The target is a bacterial universal stress protein: MVSIKKVLCPVDYSACSENAFKYAVHIARTESARLYLMHVIDIRSFGHESPLDFDAPKPGDDVIRRIKEELVRKAADEVKGVDIESIVVVGVPVKDILSVAKEKKVDLIVMGTHGRTGVPHVVIGSVAENVVRKAPCPVLAVRHA

The starting design is a 63-residue minibinder: DEELLEAISALIREFMRPEGNGRVILTDGDTAIVFVYRNGAFTEARRKLDDPSEYDSPFELAR

Folding the sequences together gives this model.
């Protein structure tokens, strides 16, 4: 019998990702699966300057803590009865989503077709397209209505 | 992995009806199953994700 045990849901607080989250929660609750709620802090979006800026605060402890706190807060009301684990990483979205999917051996990735900076008339965002093509498991791509 | 895709599809169908308007694509990298619920109608279509004989992406479905 086929079973869905582990679901990965990358989020970036866009409308598409919020709708994808609702699908992920529904599936995880119905199947009693573990839900990995993941946010990648894109290292390429920190500063327009060299990574050699020794005097600037690193995009690390405080930023990660605030993002994780917000992720937990958002999850608390909507994930009642769901076995959920929050994952926050600093890195590159496509690379780290695929890496986590492999490491956790997830059965399904649920994500939005467009991210926070998506162009309205683009068919699918580059993160979603790359994940769809490279994922080690099925992908459920959710488009905001 | 047809059994997995069908199991997920059943969950999608259950969830979409109450919410009204949406577009959702389930894919294993080769096959795409496209779900649209719009104006009280539900459609589900299966196609190849990268079929060169298809003019539209599964993500672009007709309005």
């Amino acid at each position: 019998m086929v079973s869905i045990k582990k679901v990965l849901c990358p989020v970036d607080y866009s409308a598409c990702s919020e709708n994808a989250f609702k699908y992920a929660v529904h599936i995880a609750r119905t199947e009693s699966a573990r839900l990995y709620l993941m946010h990648v802090i894109d290292i390429r979006s920190f500063g327009h300057e060299s990574p050699l800026d020794f005097d600037a605060p690193k995009p690390g402890d405080d930023v990660i803590r605030r993002i994780k706190e917000e992720l937990v807060r958002k999850a608390a009301d909507e994930v009642k009865g769901v076995d959920i684990e929050s994952i926050v990483v600093v890195g590159v979205p496509v690379k780290d989503i695929l890496s986590v999917a492999k490491e956790k051996k997830v059965d399904l990735i649920v994500m939005g077709t467009h991210g926070r900076t998506g162009v309205p008339h683009v068919v699918i965002g580059s993160v979603a397209e790359n994940v769809v093509r490279k994922a080690p498991c099925p992908v459920l791509a959710v488009r905001h209505a | 992995d047809e059994e997995l895709l069908e199991a997920i599809s059943a969950l999608i169908r259950e969830f979409m009806r109450p919410e009204g308007n949406g577009r959702v694509i389930l894919t294993d990298g080769d096959t795409a199953i496209v779900f649209v619920y719009r104006n009280g109608a539900f459609t589900e279509a299966r196609r190849k994700l990268d079929d060169p004989s298809e003019y539209d992406s599964p993500f672009e479905l007709a309005r």

The site combines a target helix, running through Lys22 to Glu31, with a target strand, Val139 to Arg143. The binder's first strand pairs with that strand through backbone hydrogen bonds. Its first helix covers the target helix and a hydrophobic patch of target residues Leu108, Pro138 and Leu140, while its second helix reaches target Val123 and Ile124.

All structures and outcomes here are computed predictions, untested by experiment. Each step mutates the template, meaning the best binder so far.

## Step 1: Position 27

Would you expect Thr27→Lys to loosen the binder's hold on the target?

Result: Yes, the predicted hold loosens. Like threonine, lysine at this strand position touches target Val132 and makes a backbone hydrogen bond with target Val139. Elsewhere, binder Asp28 gains contact with target Pro138, and binder Asp56 comes close to target Glu129. Repulsion between that acidic pair may contribute, as may the loss of threonine's strand-friendly branching.

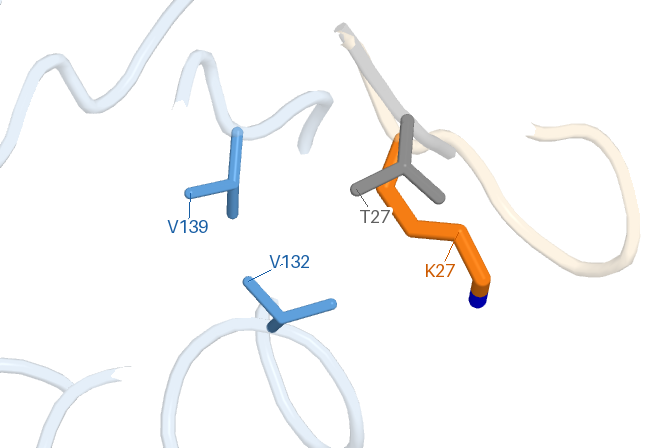
Thr27→Lys, with the old side chain in gray, the new one in orange, and target Val132 and Val139 in blue. Here and below, any dashes link polar atoms that lie close in one sampled model; the text counts only contacts that most of the models share.

## Step 2: Positions 3, 11, 12 and 26

After Glu3→Gly, Leu11→Arg, Ile12→Met and Leu26→Gln, how well does the design bind?

Result: Probably far less well, with no reliable placement in the prediction. In the template, Glu3 touches target Val2, Leu11 rests against target Ile27, Thr30 and Glu31, and both Ile12 and Leu26 meet target Leu140. Charged and polar groups may spoil this largely hydrophobic packing, but no single mutation can be blamed.

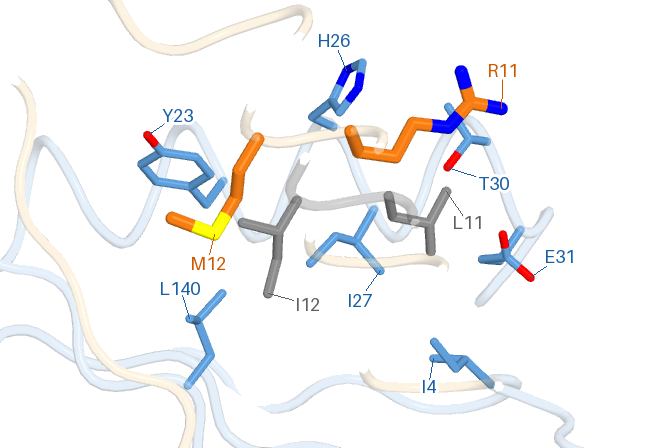
Leu11→Arg and Ile12→Met near target His26, Ile27, Thr30, Glu31 and Leu140.

## Step 3: Position 26

Is Leu26→Ser likely to harm binding?

Result: Yes, the predicted harm is severe. Leu26 projects from the binder's pairing strand onto target Leu140. Small, polar serine probably leaves that greasy surface uncovered, and the variant finds no convincing bound position.

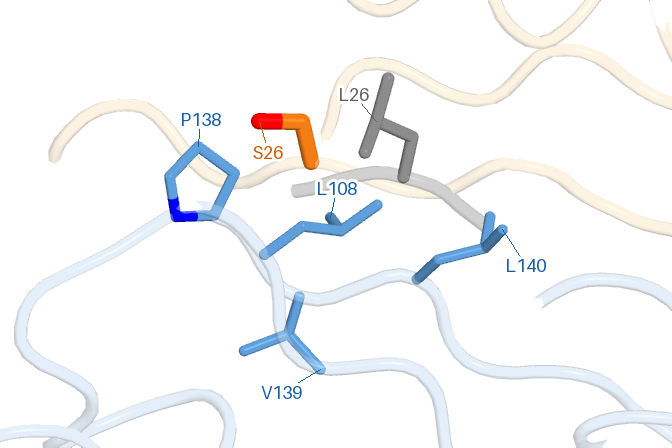
Leu26→Ser, overlaid on the template's pose, with target Leu108, Pro138, Val139 and Leu140.

## Step 4: Position 4

Is Leu4→Tyr an improvement over the template?

Result: No, predicted binding slips. Leu4, early in the binder's first helix, lies against target Val2, Ile4 and Pro138. Tyrosine keeps those neighbors and also reaches target Asp107, hydrogen bonding to its backbone. The contacts don't explain the decline, a reminder that more of them need not mean a better design.

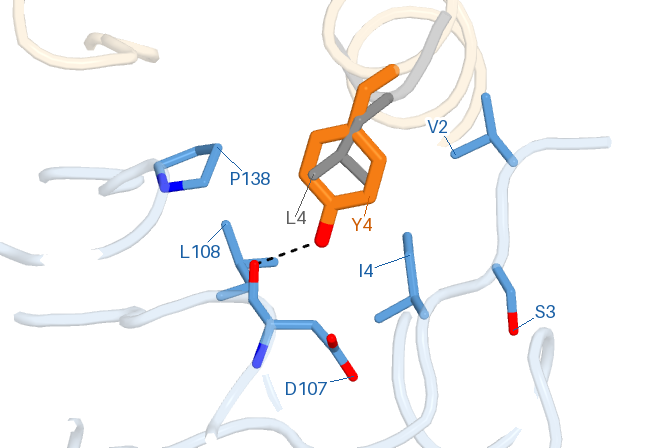
Leu4→Tyr among target Val2, Ile4, Asp107 and Pro138.

## Step 5: Position 26

Would Leu26→Tyr hurt the binder's grip?

Result: Yes, the modelled grip is much weaker, and no dependable complex emerges. Tyrosine has ample surface to cover target Leu140, but its rigid ring and hydroxyl may not fit where leucine does. Together with serine, it suggests that this spot is selective about size and polarity.

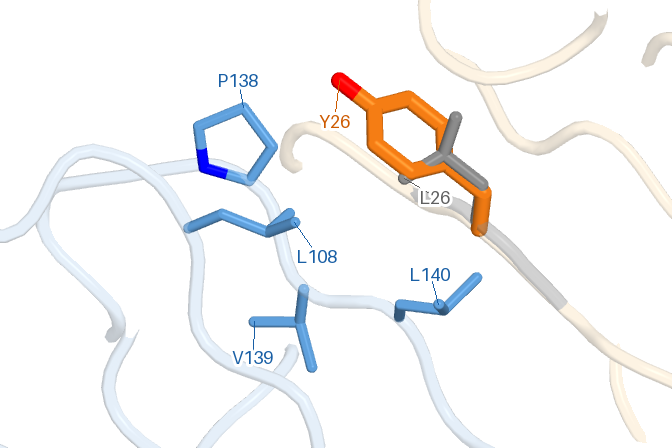
Leu26→Tyr beside target Leu108, Pro138, Val139 and Leu140.

## Step 6: Position 15

Can you order Phe15→Asp without worrying about losing binding?

Result: No, binding is expected to drop sharply. Phe15, in the binder's first helix, lays its ring against target Lys22, Tyr23 and His26. A negative charge might look attractive near lysine, but aspartate gives up the broad ring surface, which may be why the binder can no longer be placed reliably.

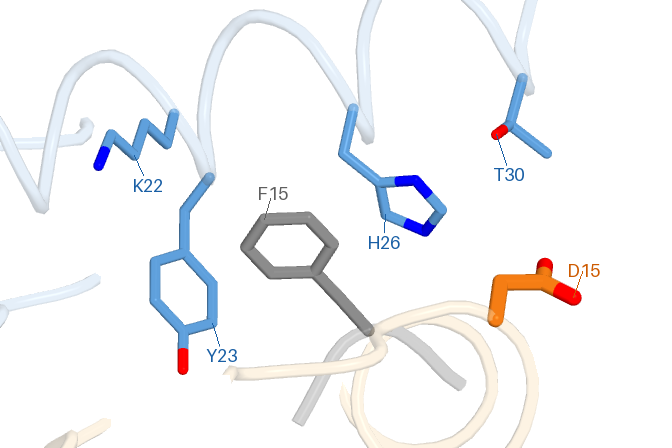
Phe15→Asp, overlaid on the template's pose, with target Lys22, Tyr23 and His26.

## Step 7: Positions 8, 22, 23 and 26

Would you expect Ile8→Ala, Gly22→Met, Arg23→Tyr and Leu26→Val to loosen the hold?

Result: Yes, the computed hold is far looser, with no clear docking position. In the template, Ile8 covers target Leu108 and Pro138, Gly22 grazes target Ala145, Arg23 pairs with target Arg143, and Leu26 meets target Leu140. Shortening binder residues 8 and 26 could hollow out the hydrophobic interface, though the four effects cannot be separated.

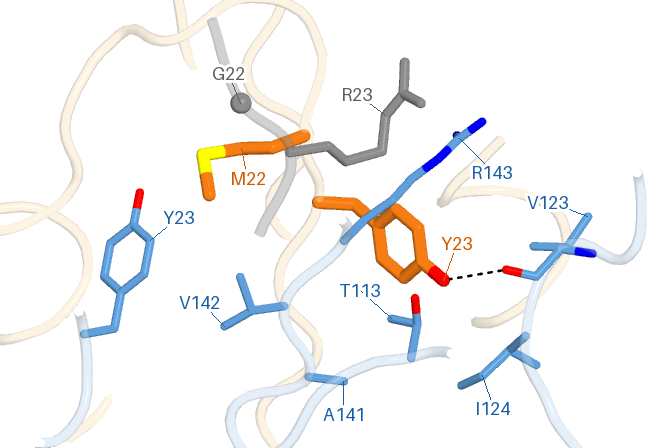
Arg23→Tyr and Gly22→Met near target Tyr23, Ala141, Val142 and Arg143.

## Step 8: Position 15

After Phe15→Met, how well does the design bind?

Result: Much less well, the prediction suggests. Methionine still reaches target Lys22, Tyr23 and His26, so the partners are unchanged. Shape may be the difference, since a flexible chain cannot offer the flat face that phenylalanine presents to the target's rings.

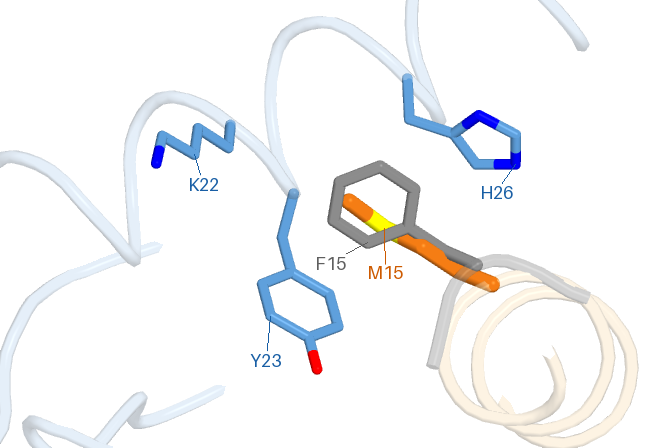
Phe15→Met against target Lys22, Tyr23 and His26.

## Step 9: Position 15

Is Phe15→Leu likely to be harmful?

Result: Yes, it is predicted to be very harmful. Where phenylalanine nestles against the target helix, leucine yields no trustworthy bound arrangement. With methionine also faring badly, hydrophobicity alone seems insufficient here.

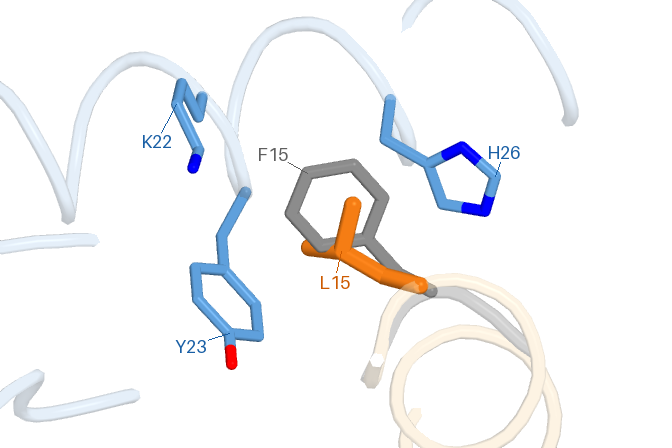
Phe15→Leu beside target Lys22, Tyr23 and His26.

## Step 10: Position 59

Does Phe59→Leu improve on the template?

Result: No, it is a setback for modelled binding. Phe59, in the binder's second helix, contacts target Thr113, Val123 and Ile124, and its backbone hydrogen bonds to target Arg143. Leucine only brushes target Val123, probably because it is too short to span this patch.

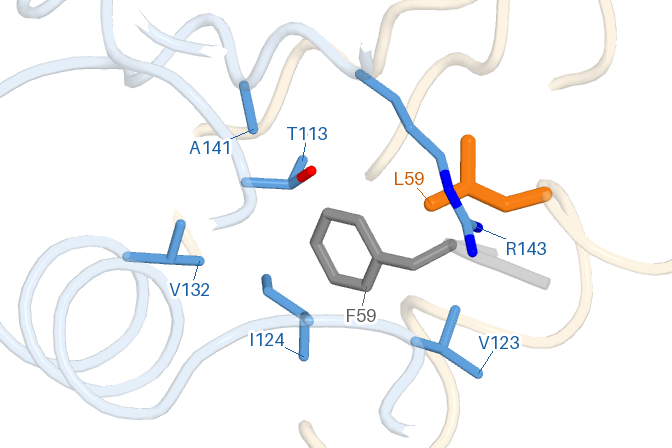
Phe59→Leu near target Thr113, Val123, Ile124 and Arg143.

## Step 11: Position 12

Would Ile12→Val hurt the binder's grip?

Result: No, the predicted grip improves, and this variant becomes the template. Valine, one carbon smaller, preserves the first helix's contact with target Leu140. Meanwhile, binder Arg23 gains packing and a backbone hydrogen bond with target His144. The trim may let the binder settle so that its strand pairing extends further.

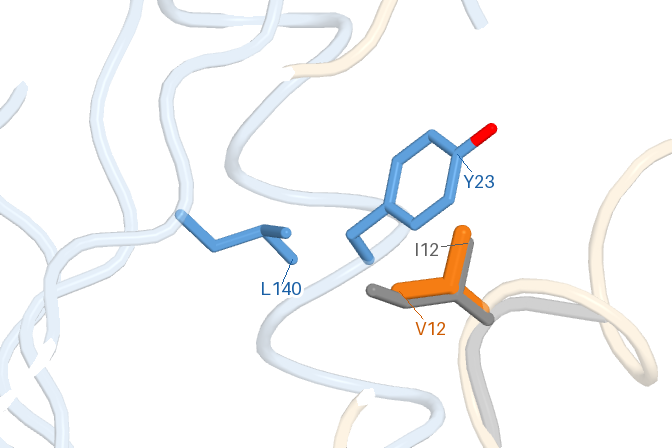
Ile12→Val beside target Tyr23 and Leu140.

## Step 12: Position 21

Can you order Asn21→Arg without fear of losing binding?

Result: Yes, binding is expected to hold steady, though the mutation is not kept. In this binder loop, asparagine skims target His144, whereas arginine rests on target Ala145. Binder Arg23 trades its contacts with target His144 for packing near the like-charged target Arg143. The gains and losses may simply cancel.

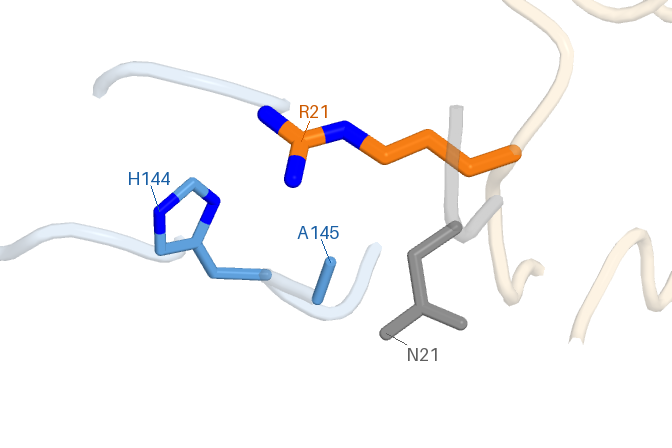
Asn21→Arg near target His144 and Ala145.

## Step 13: Position 28

Would you expect Asp28→Phe to loosen the hold?

Result: No, the predicted hold is about the same, and the template stays. Asp28, on the binder's pairing strand, hardly reaches target Pro138, while phenylalanine lies against both target Cys137 and Pro138. There appears to be room for a ring, but no clear reward for adding it alone.

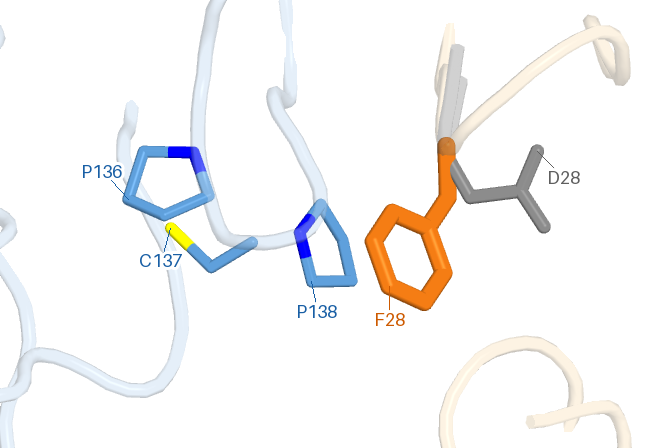
Asp28→Phe beside target Pro136, Cys137 and Pro138.

## Step 14: Positions 15, 16, 21 and 25

After Phe15→Met, Met16→Ser, Asn21→Gln and Ile25→Ala, how well does the design bind?

Result: Far less well by prediction, and its placement becomes uncertain. In the template, Phe15 and Met16 share target Tyr23, Asn21 lightly touches target His144, and Ile25 pairs with target Ala141. Phe15→Met is very damaging alone and could account for this, while serine may strip more cover from target Tyr23.

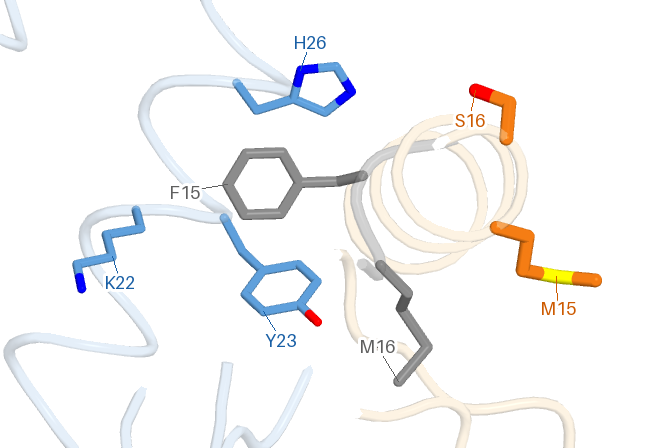
Phe15→Met and Met16→Ser, overlaid on the template's pose, with target Lys22, Tyr23 and His26.

## Step 15: Position 55

Is Tyr55→Arg likely to harm binding?

Result: Yes, computed binding weakens. Neither residue at this loop position makes lasting contact with the target, yet binder Arg23 loses its hydrogen bond and packing with target His144. The effect looks indirect: perhaps tyrosine helps support the binder's own fold.

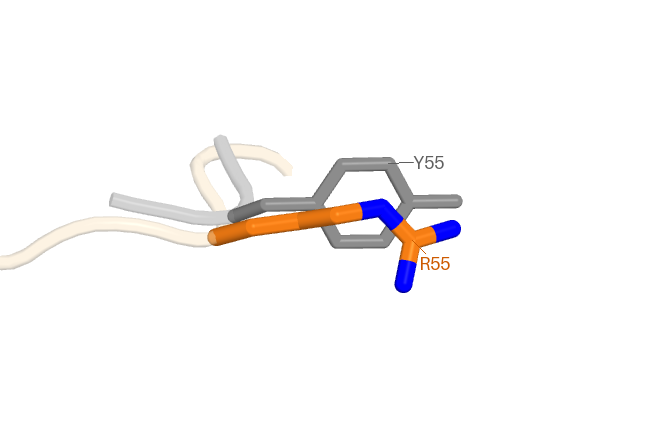
Tyr55→Arg, with no target residue close enough to be drawn.

## Step 16: Positions 24, 25, 27 and 50

Is the variant with Val24→Leu, Ile25→Ala, Thr27→Val and Asp50→Arg an improvement?

Result: No, it is predicted to bind less well. The three strand positions keep their partners, including backbone hydrogen bonds to target Ala141 and Val139. Reversing the charge at binder loop position 50, however, removes a salt bridge to target Arg133.

Binder Arg17 and Arg23 also approach like charges at target Lys22 and Arg143, and the binder loses contacts with target Ile124 and His144. Poorer charge matching is a plausible cause, though no mutation is isolated.

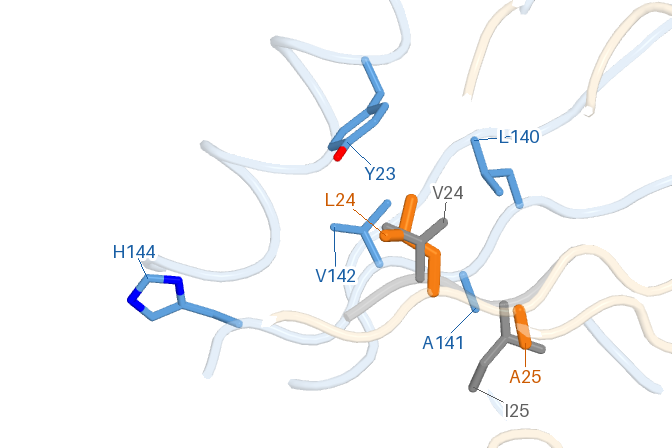
Val24→Leu and Ile25→Ala near target Tyr23, Leu140, Ala141 and Val142.

## Step 17: Positions 3, 11, 26 and 59

Would Glu3→Ser, Leu11→His, Leu26→Met and Phe59→Ala hurt the grip?

Result: Yes, predicted binding weakens greatly, leaving no credible bound structure. In the template, Glu3 meets target Val2, Leu11 sits on the target helix, Leu26 covers target Leu140, and Phe59 now touches target Val123, Ile124 and Val132. Disturbing three hydrophobic anchors at once is probably too much, although each one's share is unknown.

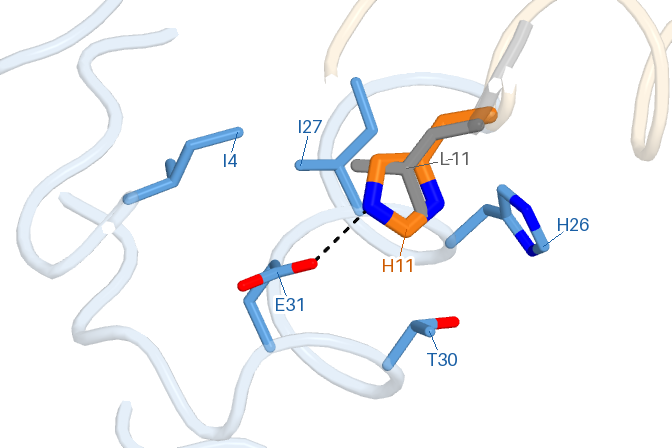
Leu11→His among target Ile4, His26, Ile27, Thr30 and Glu31.

## Step 18: Positions 15, 24, 28 and 62

Can you order Phe15→His, Val24→Ala, Asp28→Phe and Ala62→Leu together without worrying about binding?

Result: Yes, binding is expected to improve, and all four are kept. Histidine retains contact with target Lys22, Tyr23 and His26, consistent with a need for a flat aromatic ring. Binder Ala24 keeps target Val142 but no longer reaches target Tyr23 or Leu140. Binder Phe28 covers target Cys137 and Pro138, and Leu62, in the binder's second helix, turns a glancing contact with target Arg143 into a hydrogen bond from its own backbone.

Elsewhere, binder Ile25 gains packing against target Ala141, binder Arg23 shifts from target His144 to Arg143, and binder Glu14 leaves target His26. Since Asp28→Phe is neutral alone and the others are not tried singly, the credit belongs to the combination.

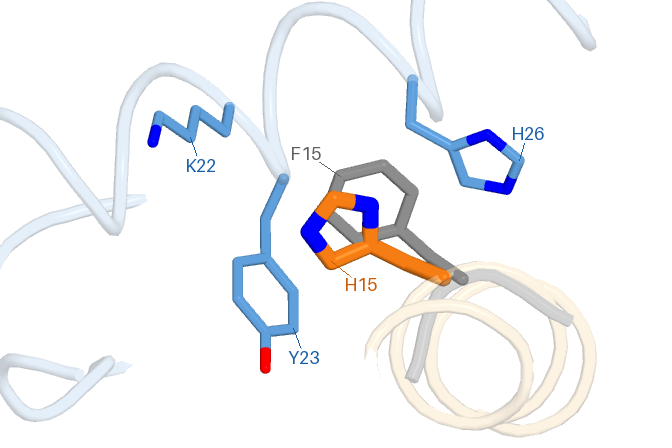
Phe15→His against target Lys22, Tyr23 and His26.

## What this target wants

The best design carries Ile12→Val, Phe15→His, Val24→Ala, Asp28→Phe and Ala62→Leu. It is predicted to bind far better than the starting design, with a confidently modelled interface.

Its sequence is: DEELLEAISALVREHMRPEGNGRAILTFGDTAIVFVYRNGAFTEARRKLDDPSEYDSPFELLR

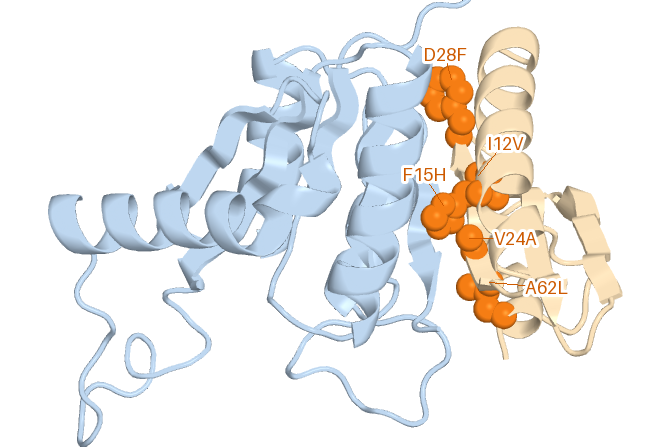
The whole final complex, with the target in pale blue, the binder in pale orange, and side chains that differ from the start as orange spheres.

The predictions favor a binder whose residues 23 to 27 pair with target Val139 to Arg143, flanked by closely fitted hydrophobic side chains. Leucine at binder position 26, against target Leu140, looks central: serine and tyrosine each fare very badly, as does every combination that replaces it. Valine is preferred to isoleucine at binder position 12, and leucine to tyrosine at position 4. Binder Ile8 and Leu11 also line the interface, though they are changed only in combinations.

Against target Lys22, Tyr23 and His26, the predictions favor an aromatic ring at binder position 15, either phenylalanine or, with its accompanying mutations, histidine. They also prefer phenylalanine to leucine at binder position 59, and are consistent with keeping binder Asp50 opposite target Arg133. Binder positions 21 and 28 appear more forgiving.

On the same evidence, the binder should avoid aspartate, methionine or leucine at position 15, lysine at 27, and arginine at 55, even though that loop residue makes no lasting contact with the target.